User: The target is a nucleotidyltransferase from Synechococcales, possibly a single domain of it: MPIPSFDQFGLLPDGVHSCTLEEVEAVLAWSNKRRRLTHQLRDFISAELSPTFLPLPPLVLGGSYVTAADNPADINLVLELQHLSDQEKMQGLVLCQRVPAIFRRYRIEMTPALQRSSNDMVTYYQHLNPRKAFAMNLFHGHKKGLLRIH

The starting design is an 89-residue minibinder: MTEQELLELVKAKAEAQEESGTDDYGGMSEAEIREVLSQLVEYVLRAFTDPSIDKKVLIEALEAAKKIFRVDISRFQIADFMISVLRKM

A model of the two together, with the target as the first chain:
Amino acid sequence: MPIPSFDQFGLLPDGVHSCTLEEVEAVLAWSNKRRRLTHQLRDFISAELSPTFLPLPPLVLGGSYVTAADNPADINLVLELQHLSDQEKMQGLVLCQRVPAIFRRYRIEMTPALQRSSNDMVTYYQHLNPRKAFAMNLFHGHKKGLLRIH
Amino acid sequence: MTEQELLELVKAKAEAQEESGTDDYGGMSEAEIREVLSQLVEYVLRAFTDPSIDKKVLIEALEAAKKIFRVDISRFQIADFMISVLRKM
Repeated sequence: MPIPSFDQFGLLPDGVHSCTLEEVEAVLAWSNKRRRLTHQLRDFISAELSPTFLPLPPLVLGGSYVTAADNPADINLVLELQHLSDQEKMQGLVLCQRVPAIFRRYRIEMTPALQRSSNDMVTYYQHLNPRKAFAMNLFHGHKKGLLRIH
Repeated sequence: MTEQELLELVKAKAEAQEESGTDDYGGMSEAEIREVLSQLVEYVLRAFTDPSIDKKVLIEALEAAKKIFRVDISRFQIADFMISVLRKM
């Protein structure tokens, strides 16, 4: 099963799990809010990424959208640029200068992942923030699973 | 705005932040921060094809921007990456 089941805390198991957009649409669109977010994700990919990137960079999805929460407010998305040419990375950064407009239109909070350090944005999204971990009676080092669309 | 004017702006903001002793982005609003980054990204893109762009000035501006962004991991990494791109040109 490409997208694993949520654990007892409503989180994906530790790891970044590879999947397709079609699998995301089949598995994560169970509420009206999730259906709208999922449509916005497809619209974002086709309108904002496909014209610029060939092939598309991998996209890592995080936040409550990739948890058992019924009504997440938005999607956290990491644009994985680290294996692209420097020119393509710069095109990704141009896109990232439009983050407020992208959030308003698609409810996607986008950040780039550039090569370098163990503190990259993917690693950042795997860790629960301290307030959320505290509210869930989990330790700060508890890792949650993410999804990577290829 | 020229790359020299951009350098002077970013250096002034880095100095203001250092003097304030807080991580206040040199007193820039979010809109001002976005504008500064947008101009830096645009200049780096232009530098791929326009040899009149002064890459040394851009590197200095980006080093100053890293000081402004020292607690802002995402923007710090963007500035650092752009320095590496300029050095490869």

How does it sit on the target?

Advisor: All structures and binding outcomes here are computed predictions, not laboratory measurements. The binder uses its second and fourth helices. From helix 2, Val41, Val44, Leu45 and Phe48 cover a hydrophobic patch around target Met90, Leu93 and Val94, while Arg34 rests on target Pro100. From helix 4, Ile78 meets target Leu93 and Pro112, Phe81 and Met82 gather at target Met90, and Val85 touches target Asp86, which forms a salt bridge with binder Lys88.

User: What happens with Glu42 to Asp and Ser74 to Ala in the binder?

Advisor: Computed binding goes up, and this candidate becomes the current lead. Position 42, in helix 2, has no stable target contact either way. In helix 4, Ser74 only grazes target Pro112, whereas Ala74 packs against target Met121. A methyl group may suit that nonpolar neighbor, though neither mutation can be credited alone.

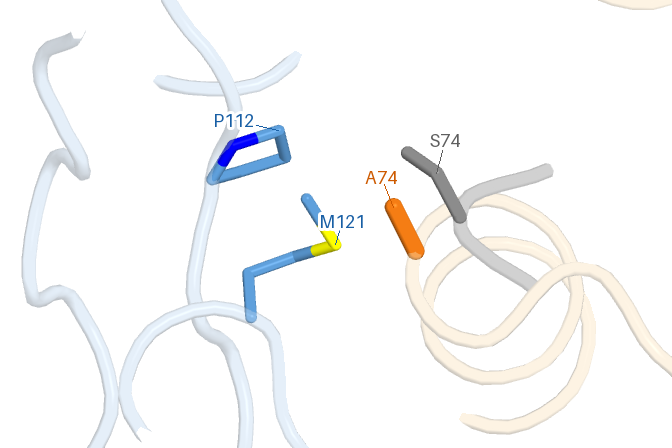
Ser74 to Ala, with the old side chain gray, the new one orange, and target Pro112 and Met121 blue. Dashes in these pictures mark polar contacts in a single prediction; the text follows the consensus of the predictions, so the two can differ.

User: What about Gln77 to Val with Lys88 to Val?

Advisor: It ranks far worse than the current lead, with no reliable pose. In the lead's helix 4, Gln77 brushes the target loop around Gln115 and Lys88 pairs with target Asp86. Valine cannot form that salt bridge, which may be part of the cost.

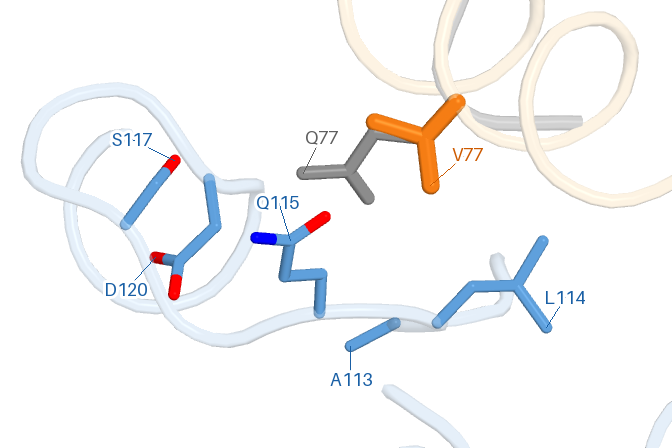
Gln77 to Val, laid onto the earlier pose, near target Leu114, Gln115 and Ser117.

User: And Ile73 to Val with Phe81 to Ile?

Advisor: Computed binding goes down sharply, and the binder's placement becomes uncertain. In the lead's helix 4, Ile73 touches target Asn119, and Phe81 lies among target Asp86, Lys89, Met90, Leu93 and Leu114. Isoleucine probably cannot fill the ring's space.

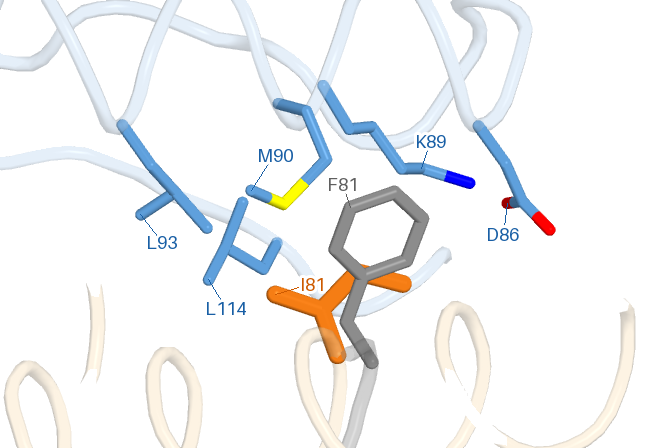
Phe81 to Ile among target Asp86, Lys89, Met90, Leu93 and Leu114.

User: How do Arg34 to Met and Ile73 to His fare?

Advisor: The pair is expected to hurt. Met34 keeps target Pro100 and adds Gln97, but His73 lets go of target Asn119. Binder Ser38 also loses its backbone hydrogen bond to target Gln97. These losses may outweigh new packing by binder Val41 and Phe48.

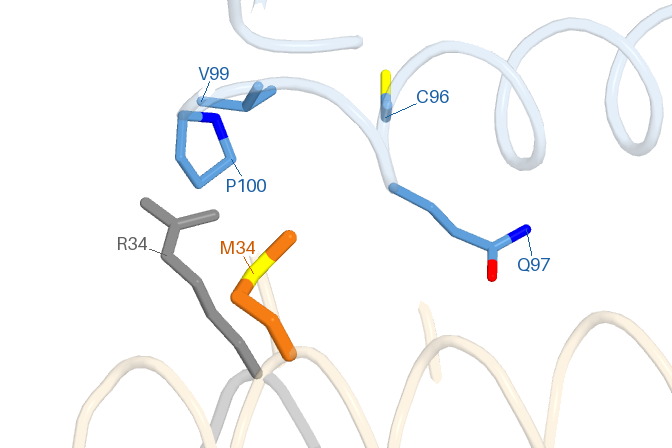
Arg34 to Met beside target Gln97 and Pro100.

User: What about Val44 to Ile with Lys88 to Tyr?

Advisor: This candidate ranks far worse and has no dependable pose. Isoleucine adds bulk where Val44 meets target Met90, and tyrosine removes the positive charge facing target Asp86. Either could be responsible.

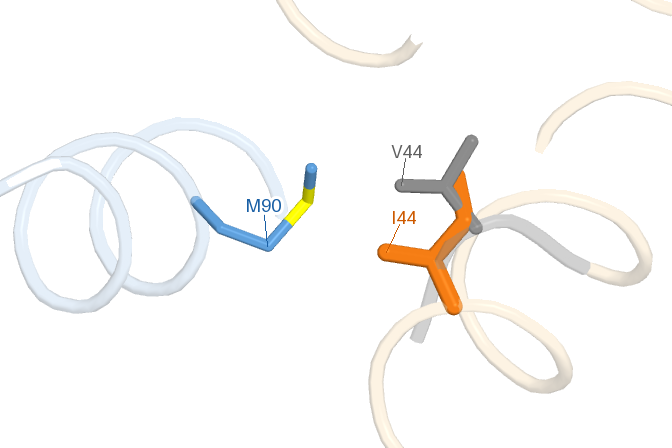
Val44 to Ile beside target Met90.

User: And Ser38 to Tyr with Ile73 to Ser?

Advisor: Computed binding goes down a long way. Tyr38 keeps the backbone hydrogen bond to target Gln97, adds another, and packs against target Cys96 and Gln97. However, Ser73 hardly reaches target Asn119, and binder Ile78 loses target Pro112. Extra contacts at one position need not improve the whole interface.

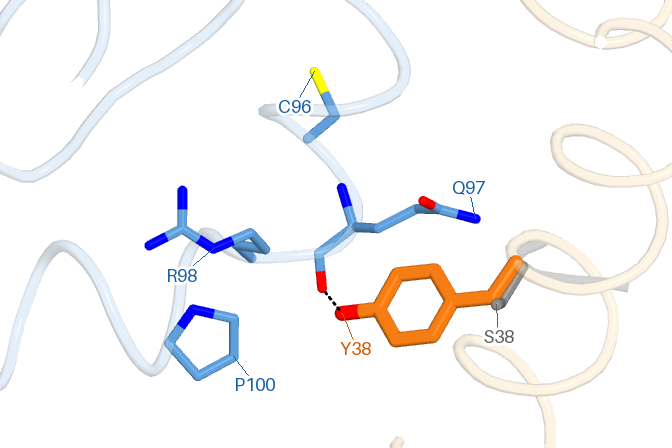
Ser38 to Tyr near target Cys96 and Gln97.

User: What do Ile78 to Tyr and Phe81 to Asp do?

Advisor: Together they are expected to hurt badly, leaving no trustworthy pose. In the current lead, both positions lie against target Leu93 and Leu114. Aspartate would put a negative charge in this greasy patch, near target Asp86, although the pair leaves each mutation's share unknown.

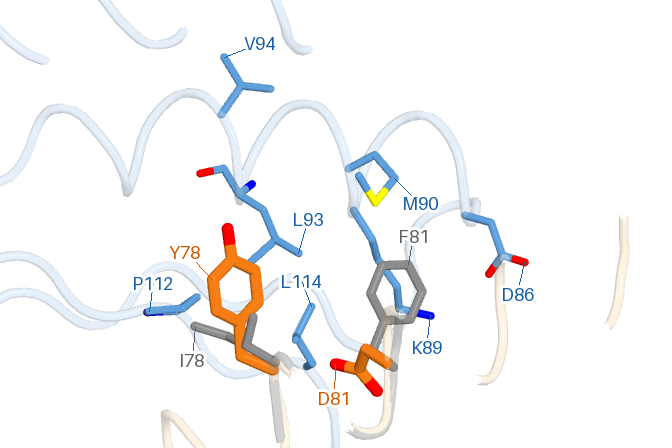
Ile78 to Tyr and Phe81 to Asp, laid onto the earlier pose, near target Met90, Leu93, Pro112 and Leu114.

User: What about Gln77 to Ile alone?

Advisor: It ranks worse. Like glutamine, isoleucine only skims target Leu114 and Gln115. Binder Val41 gains target Val94, but binder Ile78 loses target Leu114 and binder Ser38 its bond to target Gln97. A branched, nonpolar side chain may fit this largely polar loop poorly.

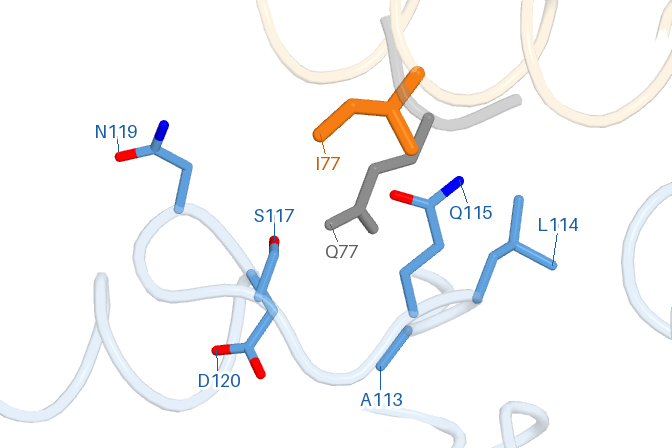
Gln77 to Ile near target Leu114, Gln115, Ser117 and Asn119.

User: And Asp42 back to Glu, with Val85 to Ile?

Advisor: Computed binding goes down. Position 42 still has no lasting target contact, and position 85, in helix 4, touches target Asp86 as before. The contacts do not explain the drop.

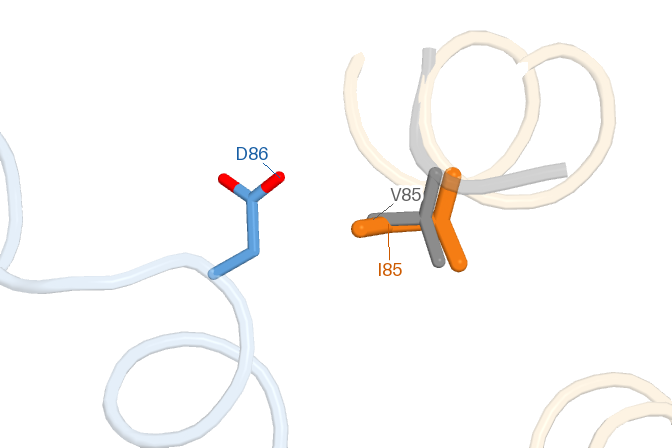
Val85 to Ile beside target Asp86.

User: What does Ile78 to Tyr do alone?

Advisor: It ranks better and becomes the current lead. Tyr78 keeps target Leu93, Pro112 and Leu114, reaches target Cys96, and hydrogen bonds to the Pro112 backbone. The ring plausibly fills more space while its hydroxyl anchors it. Binder Asp42 also gains a hydrogen bond to target Gln97, and binder Met82 meets target Leu93. This points to Asp81 as the problem in the earlier pair.

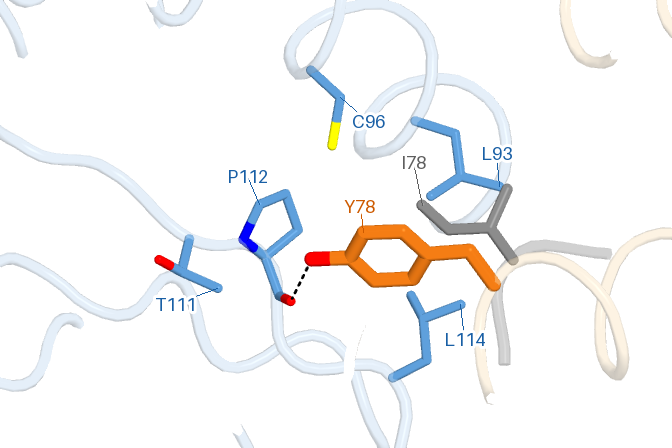
Ile78 to Tyr among target Leu93, Cys96, Pro112 and Leu114.

User: How about Asp24 to Ala with Gln77 to Val?

Advisor: Computed binding goes down steeply. Position 24, in a binder loop, makes no regular target contact in either form. Gln77 packs against target Gln115 in the current lead, but valine scarcely reaches it. Binder Ser38 and Asp42 lose their hydrogen bonds to target Gln97, and added packing on target Met90 and Gln87 apparently cannot compensate.

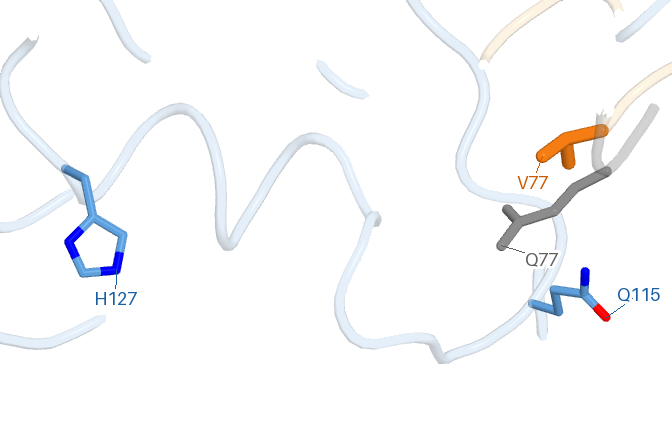
Gln77 to Val with target Gln115 and His127.

User: And Phe81 to Leu?

Advisor: That is expected to hurt greatly, and no reliable pose remains. Leucine is still hydrophobic, so greasiness seems insufficient here. Bridging the target helix at Met90 and the loop at Leu114 probably takes the broad, flat ring.

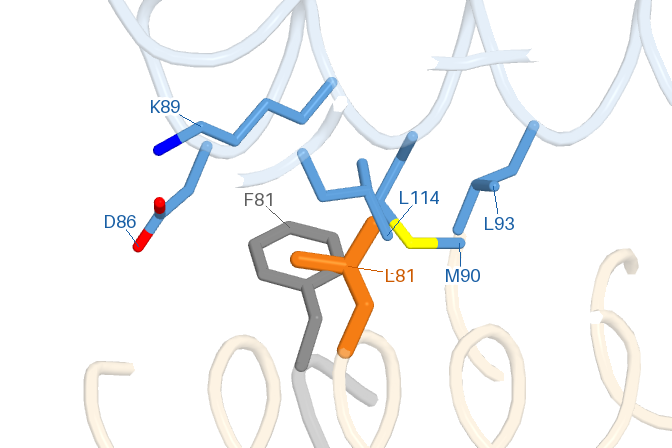
Phe81 to Leu among target Asp86, Lys89, Met90, Leu93 and Leu114.

User: What about Ser38 to Asn with Lys88 to Tyr?

Advisor: The candidate ranks far worse and cannot be placed with confidence. It alters two polar anchors at once, since Ser38 hydrogen bonds to target Gln97 and Lys88 pairs with target Asp86.

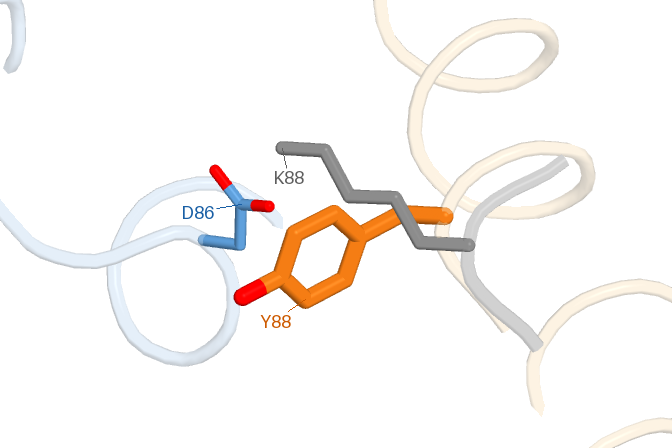
Lys88 to Tyr, laid onto the earlier pose, beside target Asp86.

User: And Asp72 to Leu with Lys88 to Tyr?

Advisor: Again computed binding goes far down, without a settled pose. Asp72 sits in a binder loop with no consistent target contact, so the missing salt bridge is the likelier cause, though an effect on the loop remains possible.

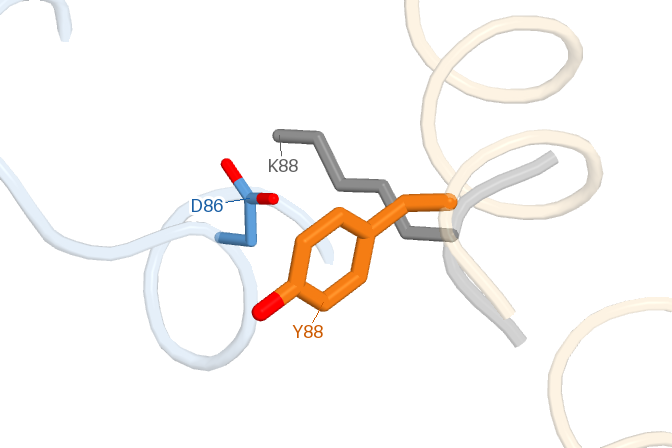
Lys88 to Tyr and target Asp86, with the variant laid onto the earlier pose.

User: What happens with Tyr78 to Phe?

Advisor: It ranks far worse. Removing the hydroxyl removes the hydrogen bond to target Pro112. The pose shifts, and the ring lies against target Met90, Leu93 and Gln97. Binder Ser38 loses target Gln97, and binder Gln77 loses target Gln115. The hydroxyl therefore seems to hold the interface in register.

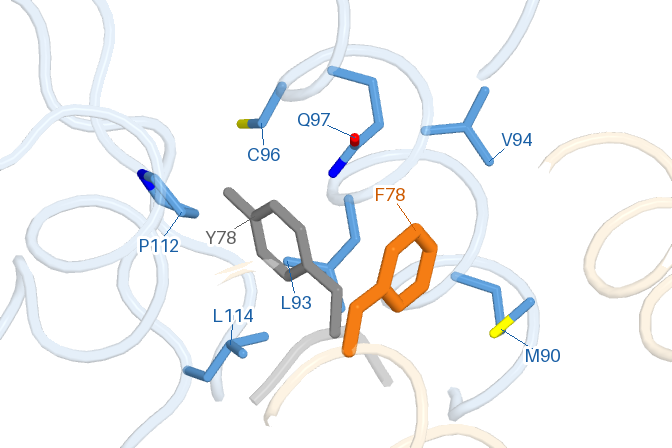
Tyr78 to Phe with target Met90, Leu93, Gln97 and Pro112.

User: How about Tyr78 to Arg with Lys88 to Ala?

Advisor: These are expected to hurt severely, and the pose is unresolved. Flexible, charged arginine replaces a ring lying against target Leu93 and Pro112, while alanine cannot pair with target Asp86. Both may contribute.

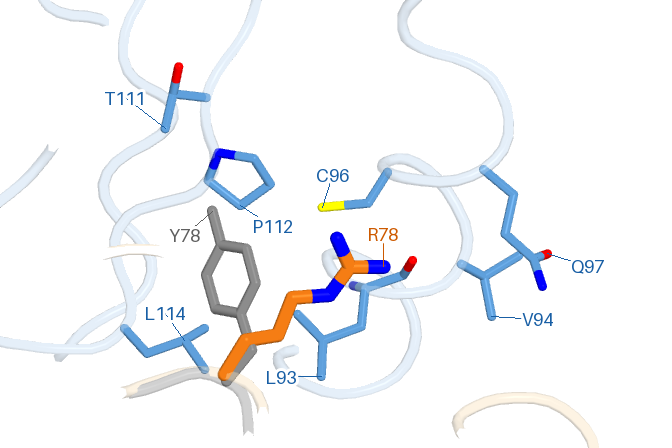
Tyr78 to Arg, laid onto the earlier pose, near target Leu93, Cys96, Pro112 and Leu114.

User: And Arg34 to His with Leu45 to Val?

Advisor: Computed binding goes up, making this the current lead. His34 keeps target Pro100 and gives up target Val99, but packs against target Gln97 and hydrogen bonds to its backbone. The smaller Val45 only grazes target Met90 and Val94, while binder Met82 gains target Met90. At target Gln97, binder Val41 gains packing and binder Ser38 loses one of two hydrogen bonds. Histidine's compact polar ring may explain the gain, but the mutations are not separated.

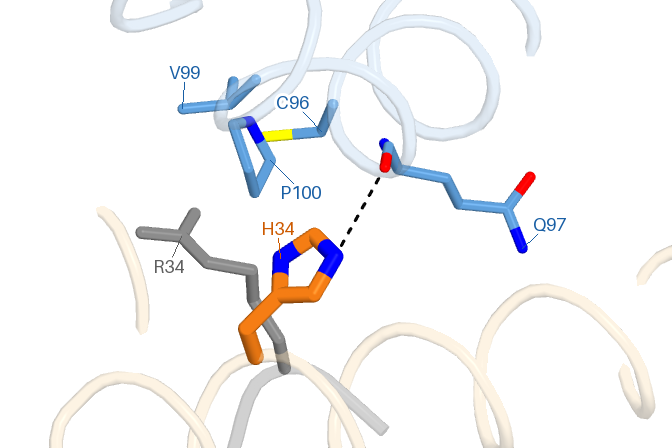
Arg34 to His near target Gln97, Val99 and Pro100.

User: What about Gln77 to Arg with Phe81 to Asn?

Advisor: This ranks far worse, with no credible pose. In the current lead, Gln77 hydrogen bonds to the backbone of target Leu114 and rests on target Gln115. Arginine may disturb that fit, and small, polar asparagine is unlikely to replace the ring's packing.

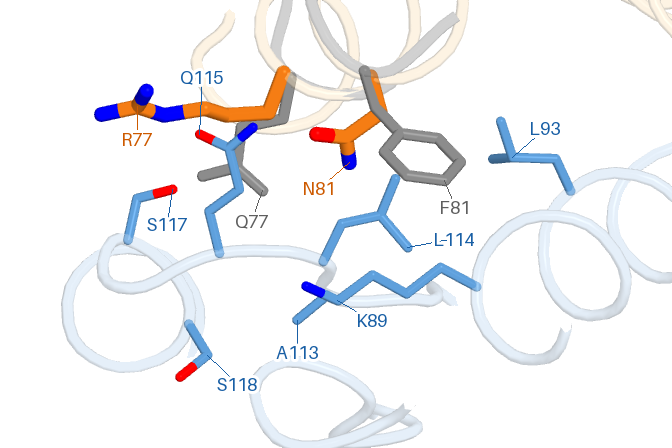
Gln77 to Arg and Phe81 to Asn, laid onto the earlier pose, near target Lys89, Leu93, Leu114 and Gln115.

User: And Ile73 to Lys?

Advisor: Computed binding is about unchanged, so the current lead stays. Ile73 leans on target Asp120, while lysine finds no steady partner despite its opposite charge. That contact appears to contribute little.

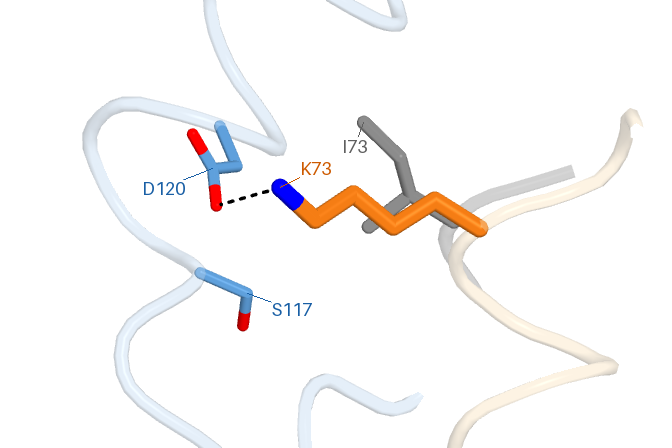
Ile73 to Lys near target Ser117 and Asp120.

User: Which design is best overall, and what does this target want from a binder?

Advisor: The best carries Arg34 to His, Glu42 to Asp, Leu45 to Val, Ser74 to Ala and Ile78 to Tyr. It ranks far better than the start, and its predicted interface is confident.

Its sequence is: MTEQELLELVKAKAEAQEESGTDDYGGMSEAEIHEVLSQLVDYVVRAFTDPSIDKKVLIEALEAAKKIFRVDIARFQYADFMISVLRKM

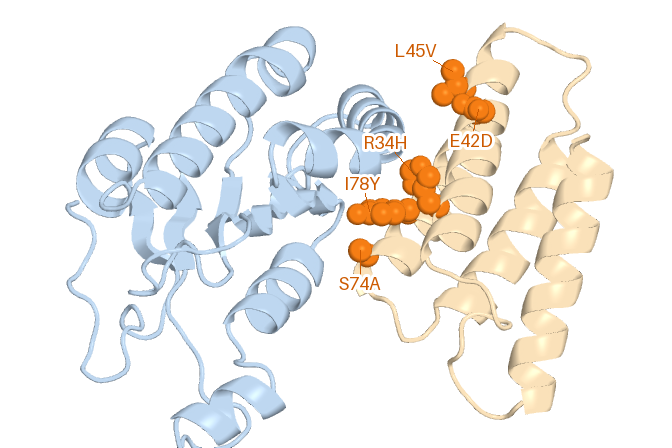
The final complex, with the target pale blue, the binder pale orange, and side chains that differ from the start as orange spheres.

The predictions favor a hydrophobic center over target Met90, Leu93 and Val94, supplied by binder Val41, Val44, Met82 and two aromatic rings. Position 81 favors phenylalanine, and position 78 favors tyrosine, which can both pack and hydrogen bond to the backbone of target Pro112.

Around that center, they favor polar partners: binder His34, Ser38 and Asp42 for target Gln97, binder Gln77 for the target loop at Leu114 and Gln115, and binder Lys88 for target Asp86. Every candidate lacking that lysine ranks far worse, although each carries a second mutation. Binder position 73 looks more forgiving, at least of lysine.

The predictions argue against replacing the binder's Phe81 ring, removing its Tyr78 hydroxyl, putting branched nonpolar side chains at position 77 and, with less certainty, giving up the positive charge at position 88.